# Antibody substitutions against a MerR family regulator

Our target is a MerR family transcriptional regulator from Pseudomonadota: MQIGEIASATGISRDTLRFYEKRGLLSARRGANGYRDYAPEAVGWLRYIRTAQQLGFSLKEIEADLPLLAAPEASAEQLRAALQAKMAEIDQRIAGLTALRGELARRLGEPMAECPLR

We start from this Fv, numbered sequentially along each chain: VH: EVQLVQSGAEVKKPGESLKISCKGSGANVNRYYLGWVRQMPGKGLEWMGDILPGYSYTTYSEKFKVQVTISADKSISTAYLQWSSLKASDTAMYYCARLHSPVVPLPEGYFDYWGQGTLVTVSS VL: DIVMTQTPLSLSVTPGQPASISCRSSQSLVEDDGDTYLHWYLQKPGQSPQLLIYKVSNRASGVPDRFSGSGSGTDFTLKISRVEAEDVGVYYCSQGFDLPYTFGQGTKVEIK

Folding the sequences together gives this model.
Amino acid sequence: MQIGEIASATGISRDTLRFYEKRGLLSARRGANGYRDYAPEAVGWLRYIRTAQQLGFSLKEIEADLPLLAAPEASAEQLRAALQAKMAEIDQRIAGLTALRGELARRLGEPMAECPLR
Amino acid sequence: EVQLVQSGAEVKKPGESLKISCKGSGANVNRYYLGWVRQMPGKGLEWMGDILPGYSYTTYSEKFKVQVTISADKSISTAYLQWSSLKASDTAMYYCARLHSPVVPLPEGYFDYWGQGTLVTVSS
Amino acid sequence: DIVMTQTPLSLSVTPGQPASISCRSSQSLVEDDGDTYLHWYLQKPGQSPQLLIYKVSNRASGVPDRFSGSGSGTDFTLKISRVEAEDVGVYYCSQGFDLPYTFGQGTKVEIK
């Protein structure tokens, strides 16, 4: 796929895709005259990166997921354990976001002068 | 354990069609590029093109783009190399090979597993 | 297309002696990630090619440590520290940097 096709499929800007390439999170096969050919499988990986960043994961945290998601030779047991560990990490993030939302909801019921977020 | 098993040797006449196969076994073979490599008698290796079977995503060498069709049936983990009209100059050994290809980053451009080869002989 | 040039094309070696094969690319094989996409294969008589070395110097699984790769940019070398009878065959360098992927002409290694 060309960079424009990847951008359309993922909703990620071309500048962001180039940033991911420089970061080592995305690469393309090179053809004549600098033509770049992205594997279609990269679409799923890029959607994961975007979603994780939108939820507050750092690029460093996301880079740690490469071995989990891109290791086809891992045993079924190893992959299951890695996915479970990632799900637990995500569950902690969900709990934190839920707690924050609960705090904001409680603040809506209190005088604004007492809000710790002020 | 990755294994690539190719269809048997073929003896053909010029103008005949041919479809040879490469069946992959082992984990997630549909997530790897499967390449076709030609070796003419007494000659070196030539990359003809490859396919990512899970997406039916095919890339050709310009030299071979018009001469052959690369395809796959992901339901049986099989890639194909096909000629509509063989020539005597198509006489060669044809290998399928798996590109080392983590989902991300993209393939590092080396073939880590090879089939046993399919000898195609085209003579009048 | 990137042209890969091997020298020598044929090499006769006394068992237990070192061997060295040179490979030159028509352009740099260094990618923006800092890796160099030069690989080596061995095709033993009557067999399919097998991966020996990937990205200049990394030995594939099961490859003895008597095989080593080196080089940079456009000039690369495969060395066999002590040639054994099982090392007979044709050695190919390959670039995985640009499509189409290309191979050197091959170097036939024989035992004297």

Every structure and effect on binding here is computed, not measured.

## VH Y55F with VL D98G and Y101W

This mutant is predicted to bind worse than the start, our first reference. Beforehand, VH Y55 rests on target P40 and E41, VL D98 meets target R30, and VL Y101 grazes target R29. The mutant cannot be placed reliably, so contacts cannot explain the loss.

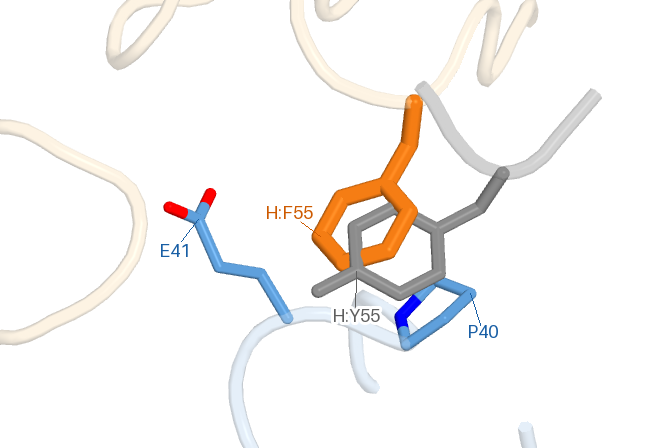
VH Y55F beside target P40 and E41, with the old side chain gray, the new orange and the target blue. Only one of the repeated predictions is pictured each time, with dashes for its possible hydrogen bonds; the text goes by what most predictions agree on, which may be fewer bonds.

## VH Y33R, D50T and Y57K

We expect these substitutions to weaken the complex greatly. In the reference, VH Y33 lies against target R29, VH D50 forms a salt bridge with it, and VH Y57 hydrogen-bonds to target M1 and D37. The new pose is uncertain, but removing an acid and adding positive charge beside an arginine plausibly causes repulsion.

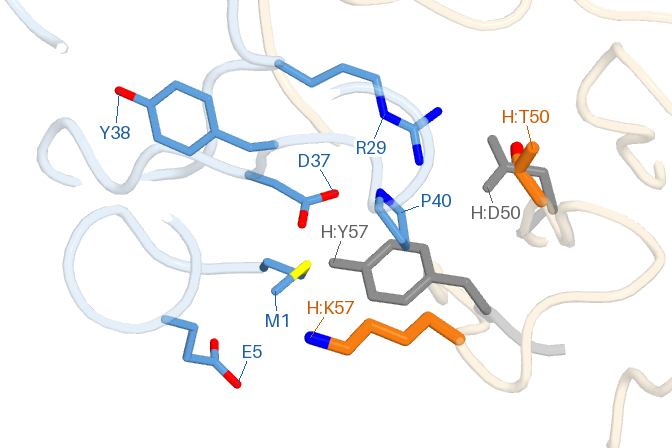
VH Y57K and D50T, overlaid on the reference pose, near target M1, R29 and D37.

## VH Y33R with VL E31R

Versus the reference, this pair is predicted to bind worse. Arginines replace VH Y33, beside target R29, and VL E31, a salt-bridge partner of target R30. Repulsion is again plausible, though we have no dependable pose.

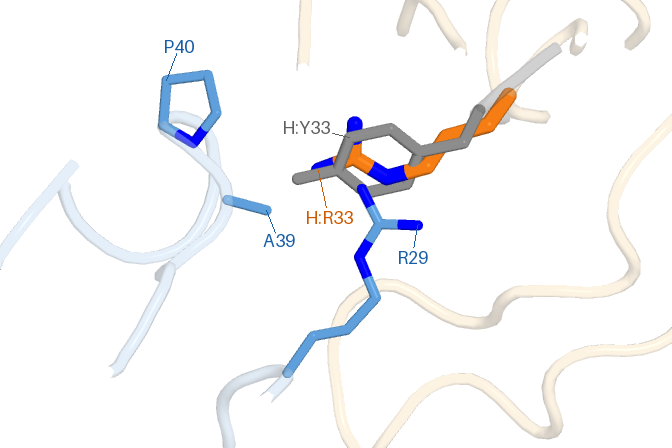
VH Y33R beside target R29, A39 and P40.

## VH L106K and G109F

These substitutions seem to enhance predicted affinity. VH K106 only brushes target S27, where leucine packed, but VH F109 lies against target R29, where glycine had no steady contact. VH P102 and P107 gain packing on target P72 and S27, respectively. An aromatic ring suits arginine's flat charged group, which may help. Both substitutions enter the reference.

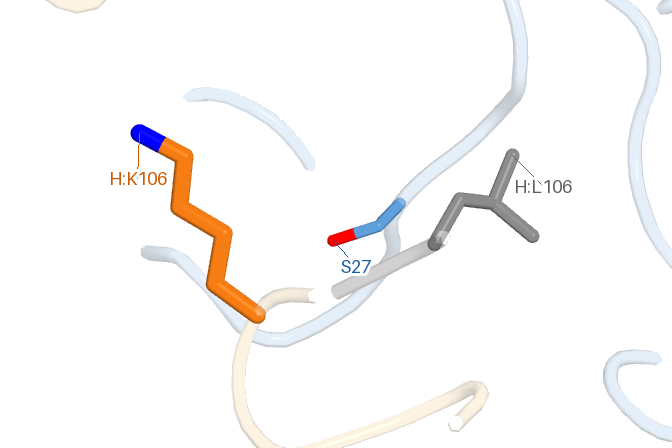
VH L106K beside target S27, with the old binder overlaid on the new pose.

## VH F109W with VL D98Q

With this pair, the modelled complex seems more tightly bound. The larger ring of VH W109 covers target A28 as well as R29. VL Q98 still touches target R30 but gives up aspartate's salt bridge, while VL D32 gains one there. Those gains may outweigh the packing lost at target E41 and W45. We carry both forward.

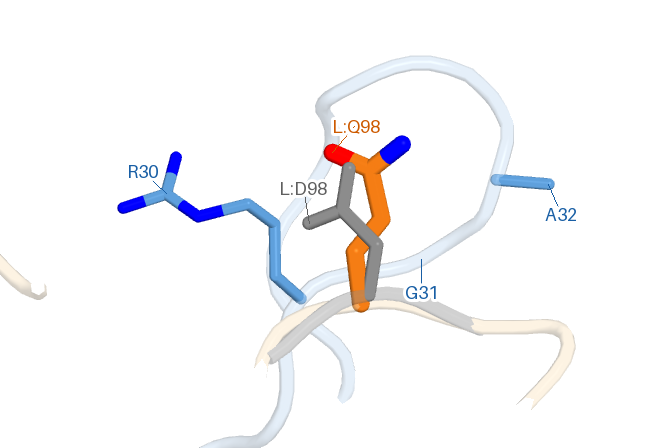
VL D98Q beside target R30, G31 and A32.

## VH R31L and V104L

Here the model expects binding to fall. VH L31 keeps touching target P72 but loses arginine's salt bridge to E41 and hydrogen bond to A70. VH L104 reaches only target L66, where valine also covered P67 and A70. Either loss could matter, and the reference stays.

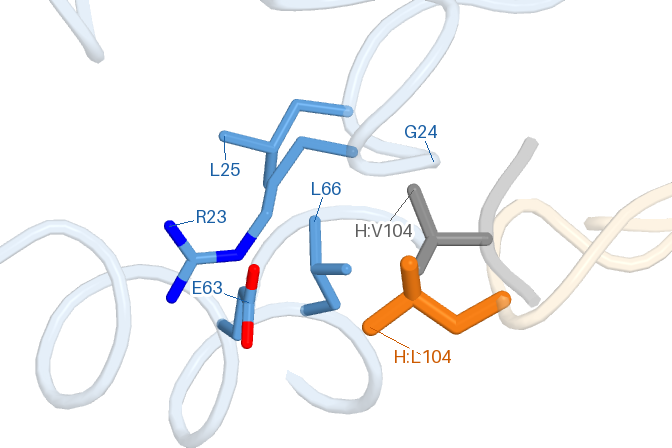
VH V104L near target L25 and L66, with the old binder overlaid on the new pose.

## VH A27Y and N28Y

This mutant is expected to bind the target less well. VH position 27 makes no lasting contact either way. VH Y28 still leans on target P72 but lacks asparagine's hydrogen bond to that backbone, so the added bulk apparently buys nothing.

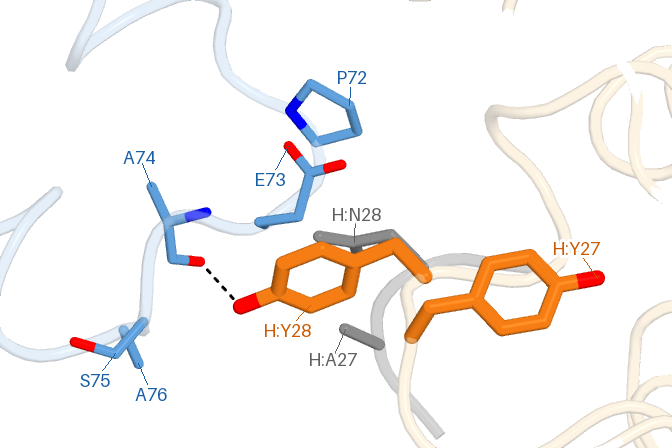
VH N28Y and A27Y near target P72 through A76.

## VH Y55R, V104G and W109Y

Note that these substitutions are expected to weaken the complex greatly. VH R55 gains a salt bridge to target E41, but VH R31 loses its own. VH Y109 hydrogen-bonds to the target backbone at A28 and R29, yet packs only against R29. VH G104 gives up valine's grip on target L66, P67 and A70. New polar bonds apparently cannot repay these losses.

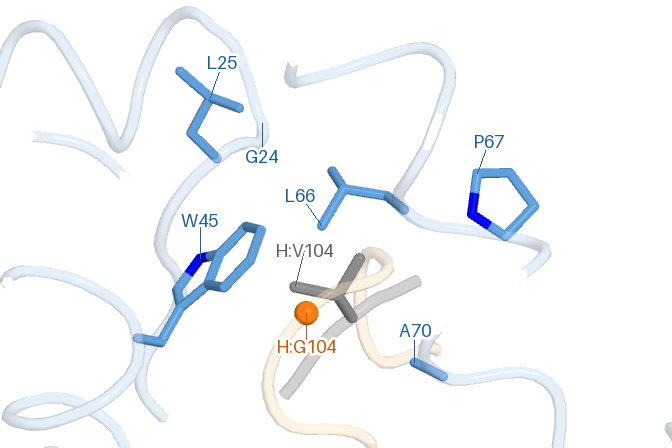
VH V104G near target W45, L66, P67 and A70.

## VH R31Y with VL L99Y

Against the reference, this pair is predicted to bind worse. VL Y99 extends leucine's contacts, adding hydrogen bonds to target A32 and D37. But VH Y31 loses arginine's hold on target E41, A70 and P72, which may cost more.

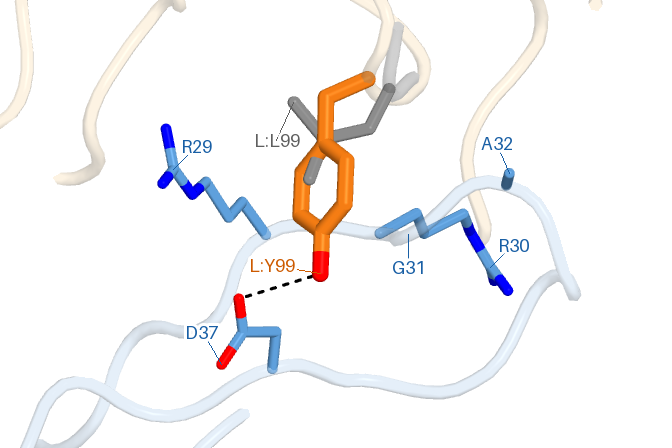
VL L99Y beside target R29 through A32 and D37.

## VH N28S, Y33E and Y57N

This set seems to diminish predicted affinity. VH E33 trades packing on target R29 for a salt bridge. However, VH S28 loses the hydrogen bond to target P72, VH N57 releases target M1, D37 and P40, and VH R31 loses its bridge to target E41. One new charge pair appears insufficient.

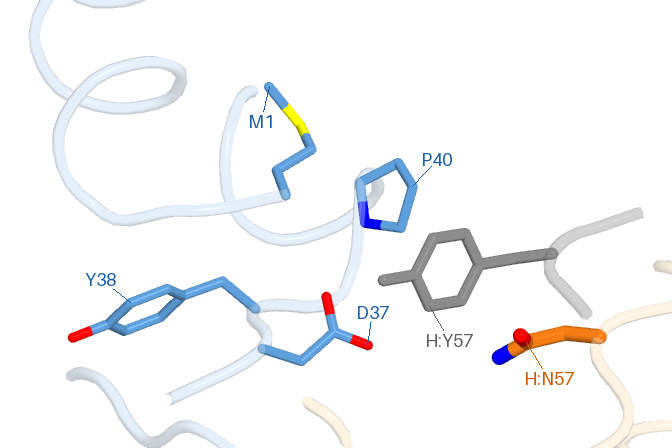
VH Y57N near target M1, D37, Y38 and P40.

## VH Y57H, L99N and V104A

With these, the modelled complex seems more loosely bound. VH H57 keeps target P40 but drops tyrosine's hydrogen bonds to M1 and D37. VH N99 loses a faint touch on target R29, and VH A104 leaves the target's L66, P67 and A70 patch. Histidine and alanine may simply be too short.

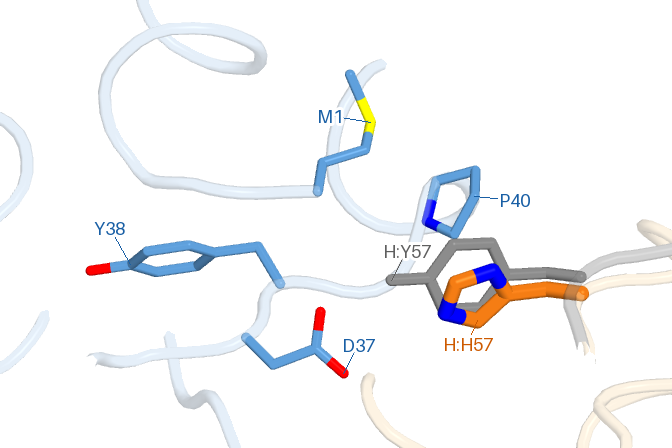
VH Y57H near target M1, D37, Y38 and P40.

## VH Y32V with VL F97E

For this pair, the model expects binding to fall. VH V32 retains target P72 but has no hydroxyl to bond with E73. VL E97 hardly reaches target R30, where phenylalanine packed. An opposite charge nearby does not guarantee a salt bridge.

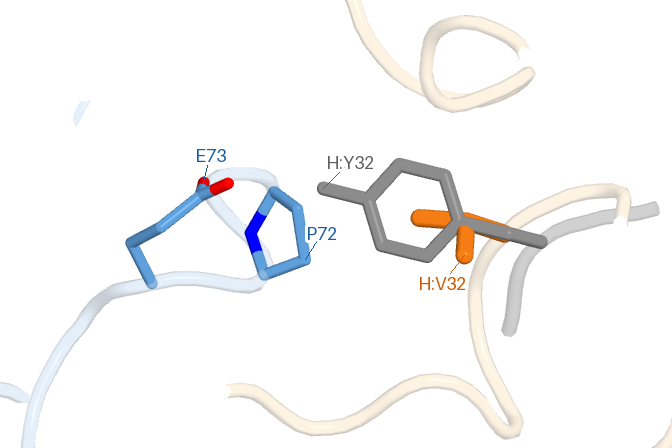
VH Y32V beside target P72 and E73.

## VH L52Y and V104I with VL F97P

This mutant is predicted to bind the target better, and its pose shifts. Where leucine only grazed the surface, VH Y52 packs against target P40 and E41 and hydrogen-bonds to E41. VH I104 moves from target L66 and P67 to E41 and P72, keeping A70 and adding a backbone hydrogen bond there. VL P97 exchanges packing on target R30 for R29 and bonds to R30 through the backbone. We cannot divide the credit, and all three enter the reference.

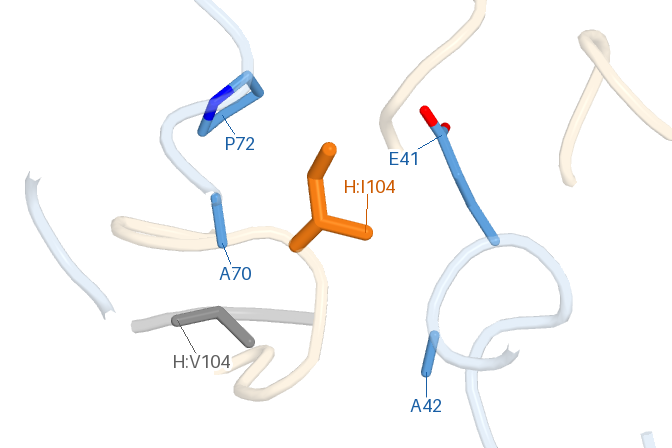
VH V104I near target E41, A70 and P72, with the old binder overlaid on the new pose.

## VH N28Y, L99Y and I104N

We expect this set to weaken the complex greatly. VH Y28 swaps a hydrogen bond to target E73 for packing, and VH Y99 gains just a glancing contact with target R29. VH N104 keeps its backbone bond but loses packing on target E41 and A70, suggesting a polar amide fits poorly. VH Y33 also loses its bonds to target Y38 and A39.

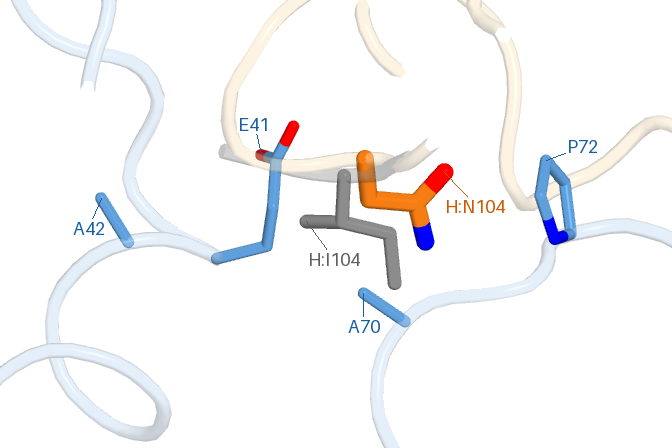
VH I104N near target E41, A70 and P72.

## VH R31P and P107L

Versus the reference, this pair is predicted to bind far worse. VH L107 preserves the backbone bond to target S27, whereas VH P31 loses the salt bridge to target E41 and the bond to P72. Neighbouring contacts go too, so proline may disturb CDR-H1.

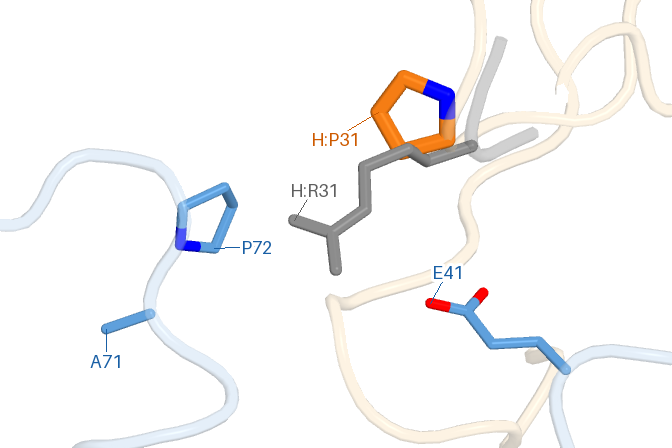
VH R31P near target E41, A71 and P72.

## VH R31G, D50P and Y52Q

These substitutions seem to diminish predicted affinity sharply. They remove the side chains that form salt bridges with target E41 and R29, plus a ring lying over target P40 and E41. No trustworthy pose emerges, so blaming those losses remains an inference.

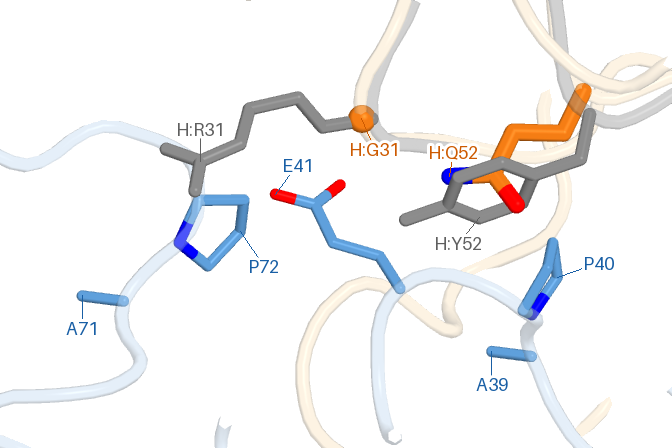
VH Y52Q and R31G, overlaid on the reference pose, near target P40, E41 and P72.

## What this target wants

Our best design carries VH L52Y, V104I, L106K and G109W with VL F97P and D98Q, and is predicted to bind far better than the start: VH: EVQLVQSGAEVKKPGESLKISCKGSGANVNRYYLGWVRQMPGKGLEWMGDIYPGYSYTTYSEKFKVQVTISADKSISTAYLQWSSLKASDTAMYYCARLHSPVIPKPEWYFDYWGQGTLVTVSS VL: DIVMTQTPLSLSVTPGQPASISCRSSQSLVEDDGDTYLHWYLQKPGQSPQLLIYKVSNRASGVPDRFSGSGSGTDFTLKISRVEAEDVGVYYCSQGPQLPYTFGQGTKVEIK

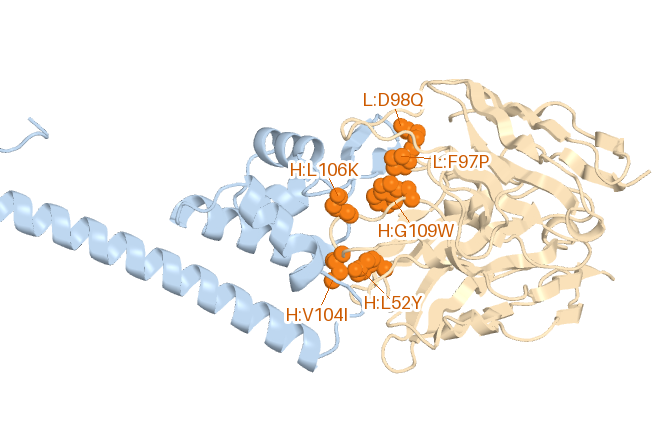
The final complex, target pale blue and binder pale orange, with side chains changed from the start as orange spheres.

Because substitutions always come in groups, each positional preference is an inference. Around target R29 and R30, the predictions favor acids at VH 50 and VL 31 and 32, with aromatic support from VH Y33 and W109. VL P97 and L99 add backbone hydrogen bonds.

Around target D37 through E41, they favor tyrosines at VH 52, 55 and 57, and arginine at VH 31 to pair with E41. Near target A70 through E73, they favor VH N28 and Y32 for hydrogen bonding, and a beta-branched hydrophobic residue at VH 104.

They argue against adding positive charge beside the target's arginines, replacing VH R31 or Y57, and making VH 104 small or polar.